The starting design is a nanobody (VHH) modelled against a PadR family transcriptional regulator from Micrococcales. All structures and outcomes here are computed predictions, not laboratory measurements.

Target: MNMRFPFSLGVKHRLSGHVMIEPMKEPGALREWQRGVLSPGVLATLADGAAHGYAIAQYLQHMGIGSLKVGILYPVLNRLEADGLVNSHWSEGDRGPGKKVFEITVLGSQQLQSMREEWPRFATAVANLLDADVARPQN

Starting design: QVQLQESGGGLVQAGGSLRLSCAASGNIFSLNIMGWYRQAPGKEREFVAGILGRQTDYADSVKGRFTISRDNAKNTVYLQMNSLKPEDTAVYYCAAYDFNEDRDYWGQGTQVTVSS

A model of the two together, with the target as the first chain:
């Protein structure tokens, strides 16, 4: 019985009814895109709340970024911390060992704001490059 | 300790509207999902609507009639219920999921009764 609130509503529970079953073998190009957006994705997640690495990965998955390995995420977190965009501290866990909790800094928030302001232009450029109708100009 | 407090339930005629509110208090991390479930007499509790960041999801039976929204400053979620039907009669429960604690929280419920 799926009485647990989170994600019982998500795309996973509706895939068999309304969307094609997608192959899960190799997410080649998608994986490259995920890596390209991890920095802004992590900053946006932490702007919504401080979180340990597993929580960040789950949040990004639920926001539609796709499945992420924690091992890919931690190098990004470490670089963001070295750049002063996030801080971390250890906290005691309720049901296990303590976890490293990350939070966004003032500098990180400023960087995220700049990314949010520039993203629409970048996203439009990518869409134009990938648009099949644009790639078929008339003679 | 996290507490969820619902308000806004009551009696309304079919075709009418109600707005439910749910305020979260206590030590919930801001990284959370909030939403609404409902349970009619003799039936199982069912999902109604949920909100995660800016993303929303709805049960098919309420799409187009119900709208979930969130005020992050007040840590409060709302359910605007329009075009109410007798079939919407139920106890409505607020729920929250904390990503960091991997834990659910539930309110006590508020009765919504839609008369024909």
């Amino acid at each position: 019985m799926n009485m647990r609130f989170p994600f019982s509503l998500g795309v996973k529970h509706r895939l068999s009814g309304h969307v094609m079953i997608e192959p899960m073998k190799e997410p080649g190009a998608l994986r490259e895109w995920q890596r390209g957006v991890l920095s802004p994705g992590v900053l946006a997640t932490l702007a919504d709340g401080a979180a340990h690495g597993y929580a960040i990965a789950q949040y990004l998955q639920h926001m539609g970024i796709g499945s992420l390995k924690v091992g890919i995420l931690y190098p990004v977190l470490n670089r963001l911390e070295a750049d002063g965009l996030v801080n971390s501290h250890w906290s005691e866990g309720d049901r296990g060992p303590g976890k490293k909790v990350f939070e966004i800094t003032v500098l990180g928030s400023q960087q995220l704001q700049s990314m949010r302001e520039e993203w629409p232009r970048f996203a439009t450029a990518v869409a134009n490059l990938l648009d099949a109708d644009v790639a078929r100009p008339q003679n | 300790q996290v507490q969820l407090q619902e308000s806004g339930g009551g009696l309304v005629q079919a075709g009418g509207s109600l707005r439910l509110s749910c305020a979260a208090s206590g030590n919930i991390f801001s990284l959370n999902i909030m939403g609404w479930y409902r349970q009619a007499p003799g039936k199982e509790r069912e999902f109604v609507a949920g909100i995660l960041g800016r993303q929303t999801d709805y049960a098919d039976s309420v799409k187009g009639r119900f709208t979930i929204s969130r005020d992050n400053a007040k840590n409060t979620v709302y359910l605007q219920m329009n075009s109410l039907k007798p079939e919407d009669t139920a106890v409505y429960y607020c729920a929250a999921y904390d990503f960091n604690e991997d834990r659910d929280y539930w309110g006590q419920g508020t009765q919504v009764t839609v008369s024909s």

Numbering is sequential along each chain, not by antibody convention. The binder's L31, L52, Q55 and F99 rest against a largely helical target surface around Y59 and M63. Its I33 and Y97 meet the target's F5–F7 loop, while its N100 hydrogen-bonds to the backbone of target A50 and H52. Each round edits the incumbent, the best design so far.

The first round makes D102N in CDR3, where the aspartate has no lasting target contact. Placed in the incumbent, the edit shifts predicted binding unfavorably. The asparagine also finds no partner, and the pose moves, bringing binder Y37 against target P6. The contacts do not explain the loss.

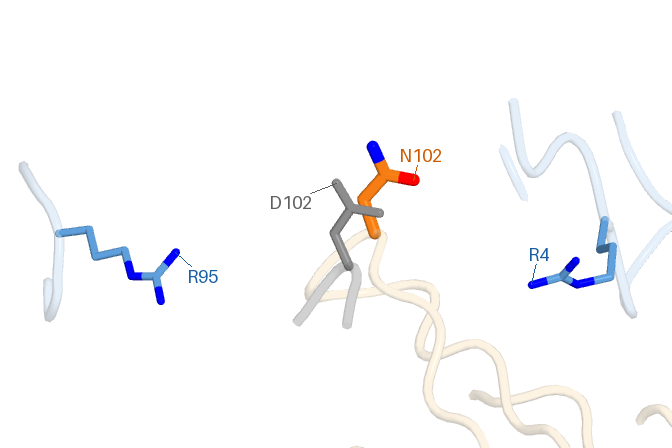
D102N near target R4 and R95, with the old side chain gray, the new one orange and target residues blue. Here and below, any dashes link polar atoms that lie close in one sampled model; only those that persist from model to model count as bonds in the text.

L52D replaces a CDR2 leucine lying against target Y59, H62 and M63. The variant's predicted binding is judged worse than the incumbent's. No reliable pose emerges, plausibly because a carboxylate is costly to bury among these largely nonpolar side chains.

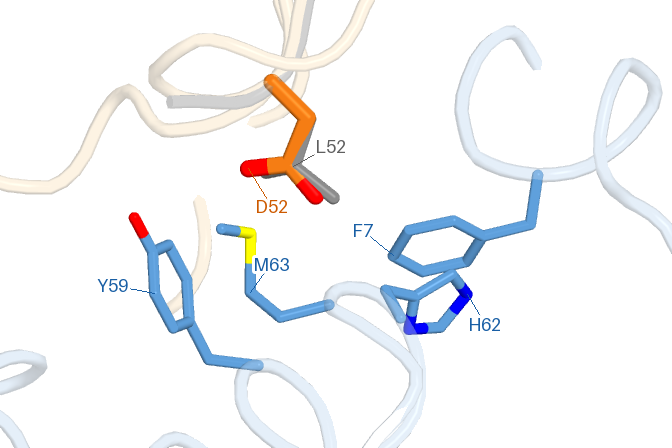
L52D laid onto the earlier design's pose, with target F7, Y59, H62 and M63.

D57I changes a CDR2 aspartate that makes no consistent contact. Carrying it, the binder is predicted to bind better and becomes the incumbent. The pose adjusts and the isoleucine meets target P6 and F7, probably extending hydrophobic coverage of that loop.

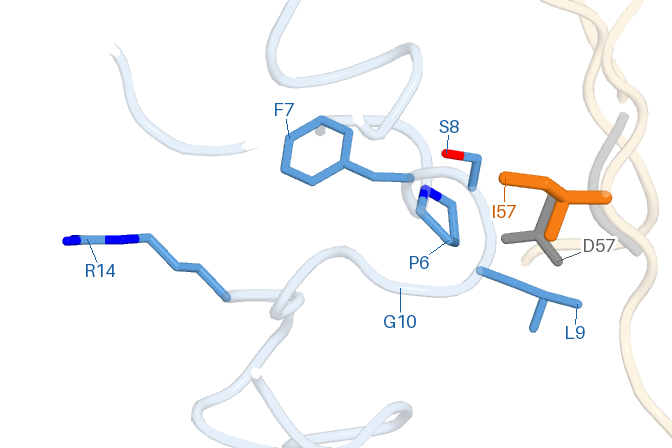
D57I beside target residues P6 through G10 and R14.

F99Y adds a hydroxyl to the CDR3 ring that contacts target A55, Q58, Y59 and H62. The edit leaves predicted binding about where it was and is not kept. Tyrosine retains those neighbors and hydrogen-bonds to H62, but the pose shifts and binder F47 leaves target F5, perhaps cancelling any gain.

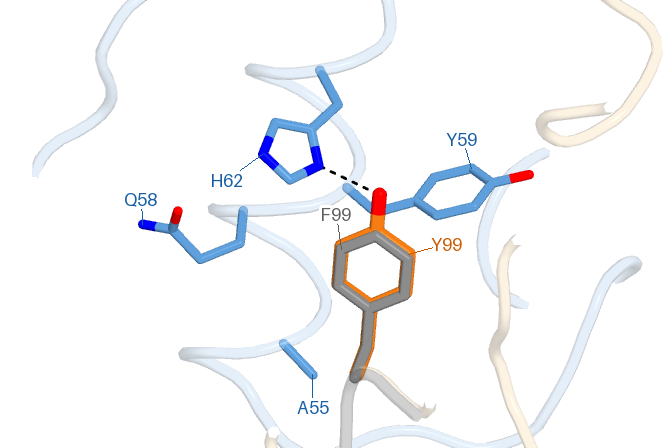
F99Y with target A55, Q58, Y59 and H62.

G35Y puts a large ring at a CDR1 position that only grazes target F5. Modelled binding is judged worse. The tyrosine contacts target L15 and hydrogen-bonds to H62, but in a different pose, suggesting that the original arrangement has no room for it.

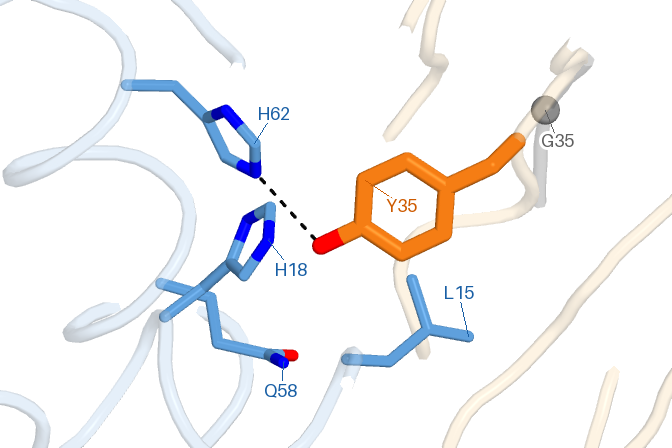
G35Y with target L15, H18, Q58 and H62, the old binder laid onto the new pose.

S30G removes a CDR1 side chain that brushes target D48, G49 and A50. The binder is expected to bind better, and the edit joins D57I in the incumbent. Local contact stays just as light, while binder L52 gains target F7. Glycine's backbone freedom may help the loops settle, though the contacts leave the cause uncertain.

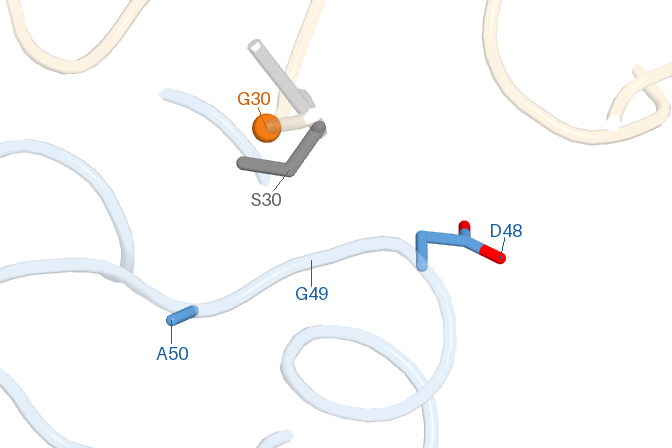
S30G beside target D48, G49 and A50.

F99H exchanges the phenylalanine against target A55, Q58, Y59 and H62 for histidine. Predicted binding shifts sharply for the worse, and no dependable pose is found. Since tyrosine is tolerated, the site probably needs a larger, less polar ring than imidazole.

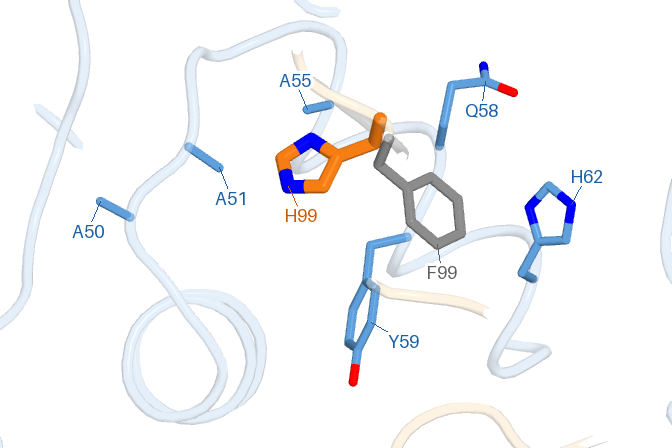
F99H laid onto the earlier design's pose, with target residues including A55, Q58, Y59 and H62.

Y105K alters a CDR3 tyrosine with no persistent target contact. Computed binding is judged equivalent, so the incumbent stands. Although the pose differs, the lysine likewise has no steady partner, consistent with a position outside the interface.

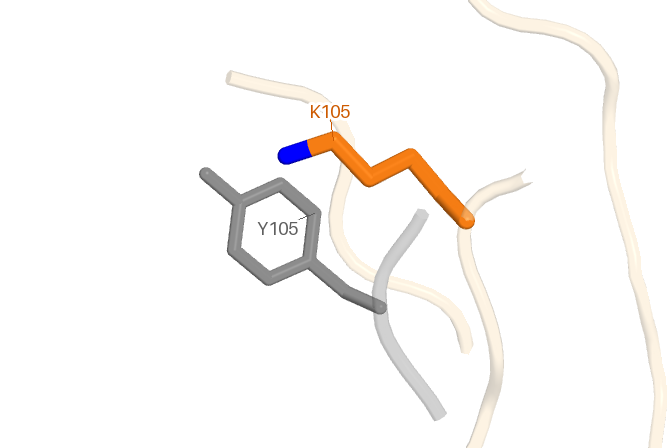
Y105K, with no target residue close enough to be drawn.

L31M changes the CDR1 leucine that touches target T45, D48, G49, A51 and Y59. With methionine, the binder is predicted to bind worse than the incumbent. The new side chain reaches target A55 but gives up D48 and G49, so leucine's compact, branched shape seems the closer fit.

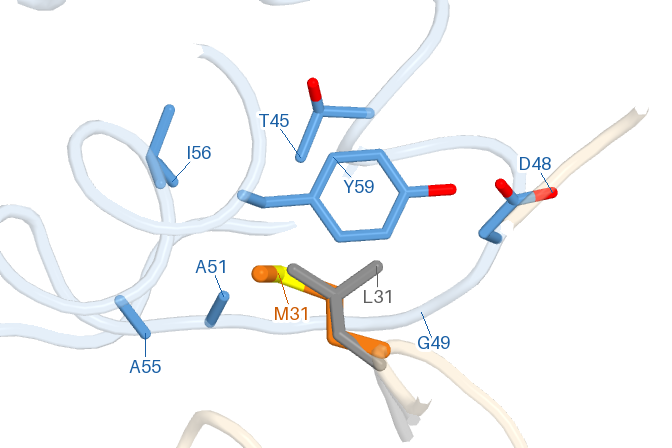
L31M with target residues including T45, D48, G49, A51, A55 and Y59.

G53K adds a long, positive side chain where CDR2 only skims target D48 and Y59. The edit shifts predicted binding strongly in the binder's favor and is carried forward. Lysine forms a salt bridge with D48 and lies against target M63. These gains apparently outweigh its proximity to the target's positive R116, and binder R54 no longer sits near that arginine, which may also help.

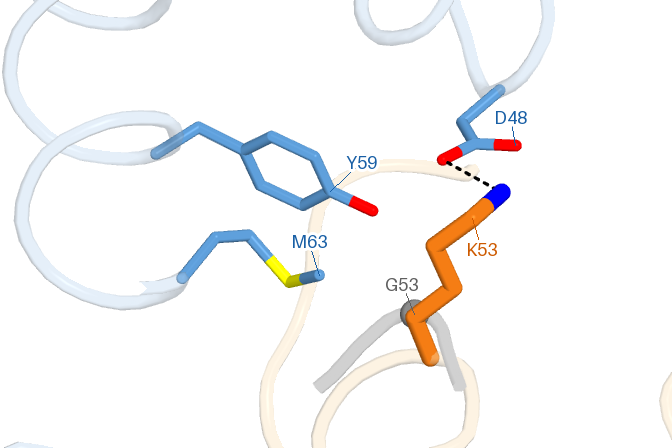
G53K with target D48, Y59 and M63.

L52Y enlarges the leucine that now contacts target F7, Y59, H62 and M63. Its predicted binding is judged far worse. Tyrosine keeps only M63 of these and reaches target V19, hydrogen-bonding to its backbone, while binder Q55 loses its hydrogen bond and packing with M63. The ring probably cannot fit where leucine sits.

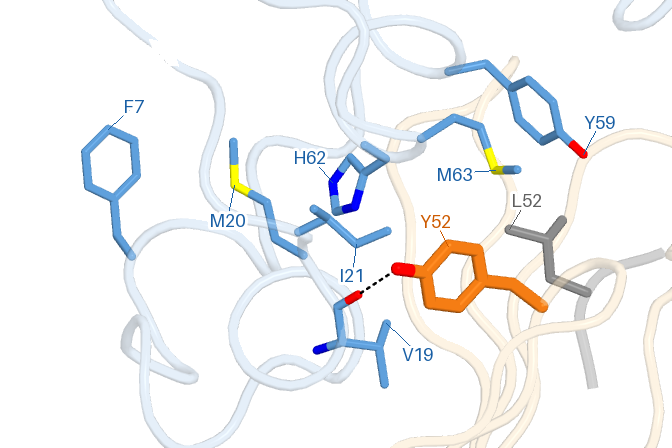
L52Y with target residues including F7, V19, Y59, H62 and M63.

L52W tries tryptophan in place of the same leucine among target F7, Y59, H62 and M63. The binder is expected to bind worse than the incumbent. Tryptophan hydrogen-bonds to Y59 and retains H62 and M63, but F7 is lost, the pose moves, and binder Q55 again leaves M63. Together, the variants suggest a site suited to a medium-sized aliphatic side chain.

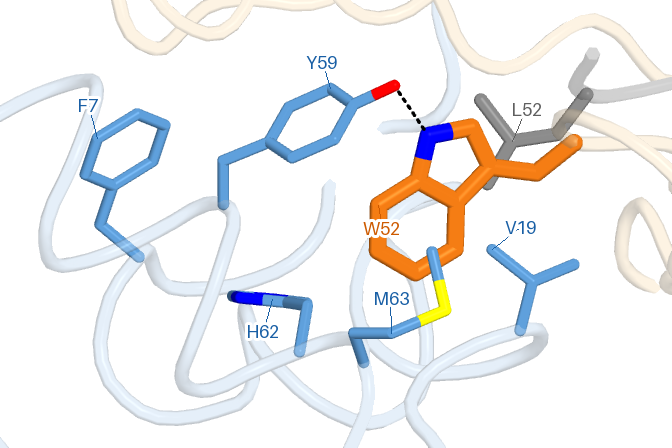
L52W with target F7, V19, Y59, H62 and M63.

L31F substitutes a ring for the leucine currently against target T45, D48, G49 and Y59. Modelled binding shifts very unfavorably. Like methionine, phenylalanine contacts target A51 and A55 and misses D48 and G49. Its rigid bulk may account for the larger penalty.

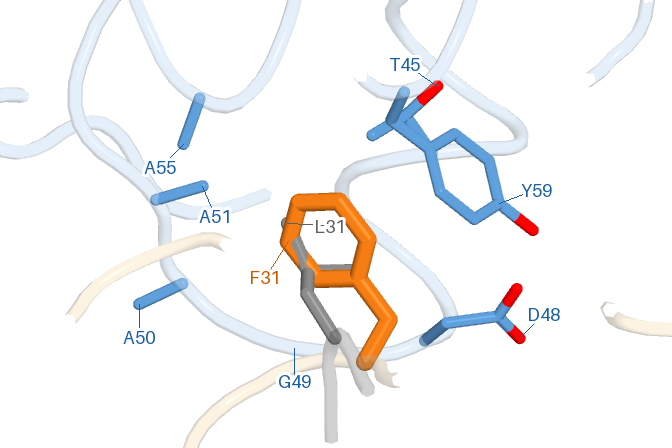
L31F with target residues including T45, D48, G49, A51, A55 and Y59.

G50A adds a methyl group to a CDR2 glycine in glancing contact with target F5 and F7. Predicted binding is judged far worse. Alanine presses against F5 and the pose shifts. Despite new contacts elsewhere, binder L52 loses target H62 and M63, and binder K53 loses its salt bridge. Even a methyl appears to crowd the target loop.

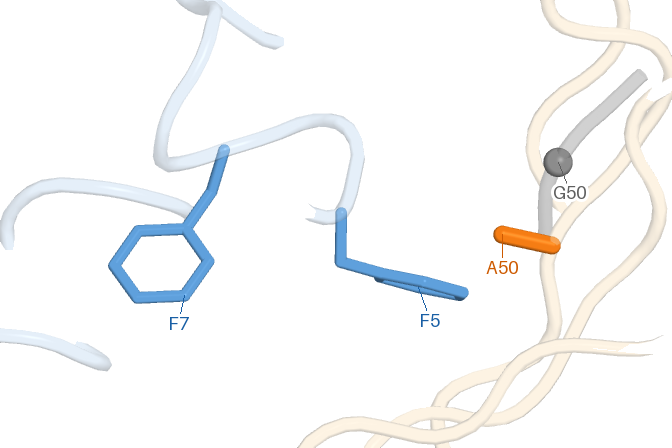
G50A beside target F5 and F7.

K53S shortens the lysine that pairs with target D48 and touches M63. Carrying serine, the binder is predicted to bind far worse. Serine hydrogen-bonds to D48 but offers no charge and does not reach M63, and in the shifted pose binder Q55 loses its hydrogen bond to the M63 backbone. As with glycine, the missing length and charge are the likely cause.

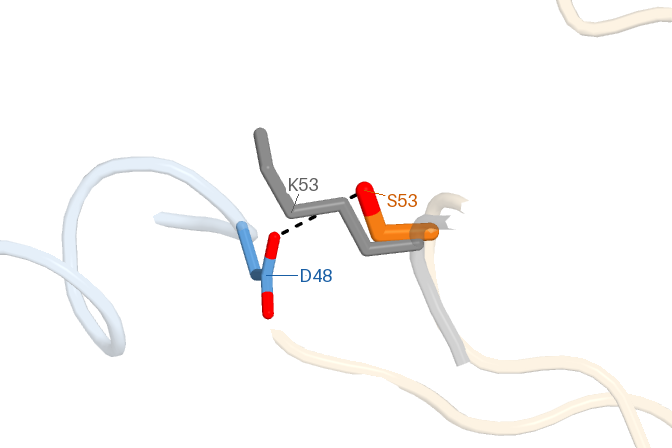
K53S with target D48, the old binder laid onto the new pose.

The best design overall carries S30G/G53K/D57I. It is predicted to bind far better than the start, and its interface is modelled with confidence.

Final design: QVQLQESGGGLVQAGGSLRLSCAASGNIFGLNIMGWYRQAPGKEREFVAGILKRQTIYADSVKGRFTISRDNAKNTVYLQMNSLKPEDTAVYYCAAYDFNEDRDYWGQGTQVTVSS

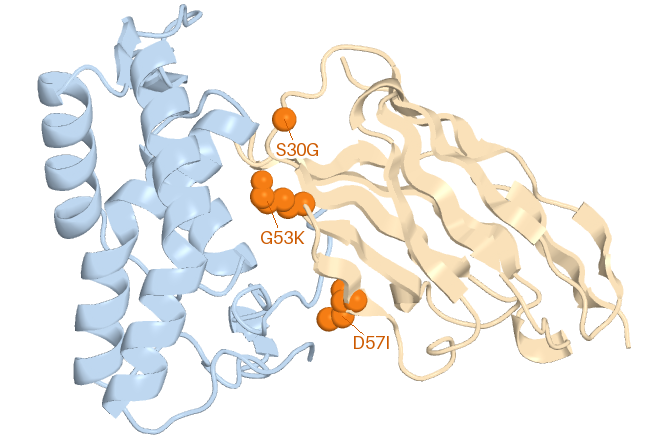
The final complex, with the target pale blue, the binder pale orange and side chains that differ from the start as orange spheres.

Against this target, the predictions favor nonpolar coverage of two surfaces, supported by a salt bridge. On the helical surface, they favor leucine at binder positions 31 and 52, phenylalanine or tyrosine at 99, and lysine at 53 to pair with target D48. The target's F5–F7 loop is covered by binder I33, Y37, F47, Y97 and I57, with isoleucine preferred to aspartate at 57. Binder Q55 and N100 add hydrogen bonds to the target backbone, though neither is edited here.

The predictions also favor glycine at binder positions 30, 35 and 50, and aspartate over asparagine at 102. They disfavor methionine or phenylalanine at 31, aspartate or large rings at 52, short neutral residues at 53 and histidine at 99. A new hydrogen bond does not by itself improve predicted binding when existing packing or the salt bridge is lost.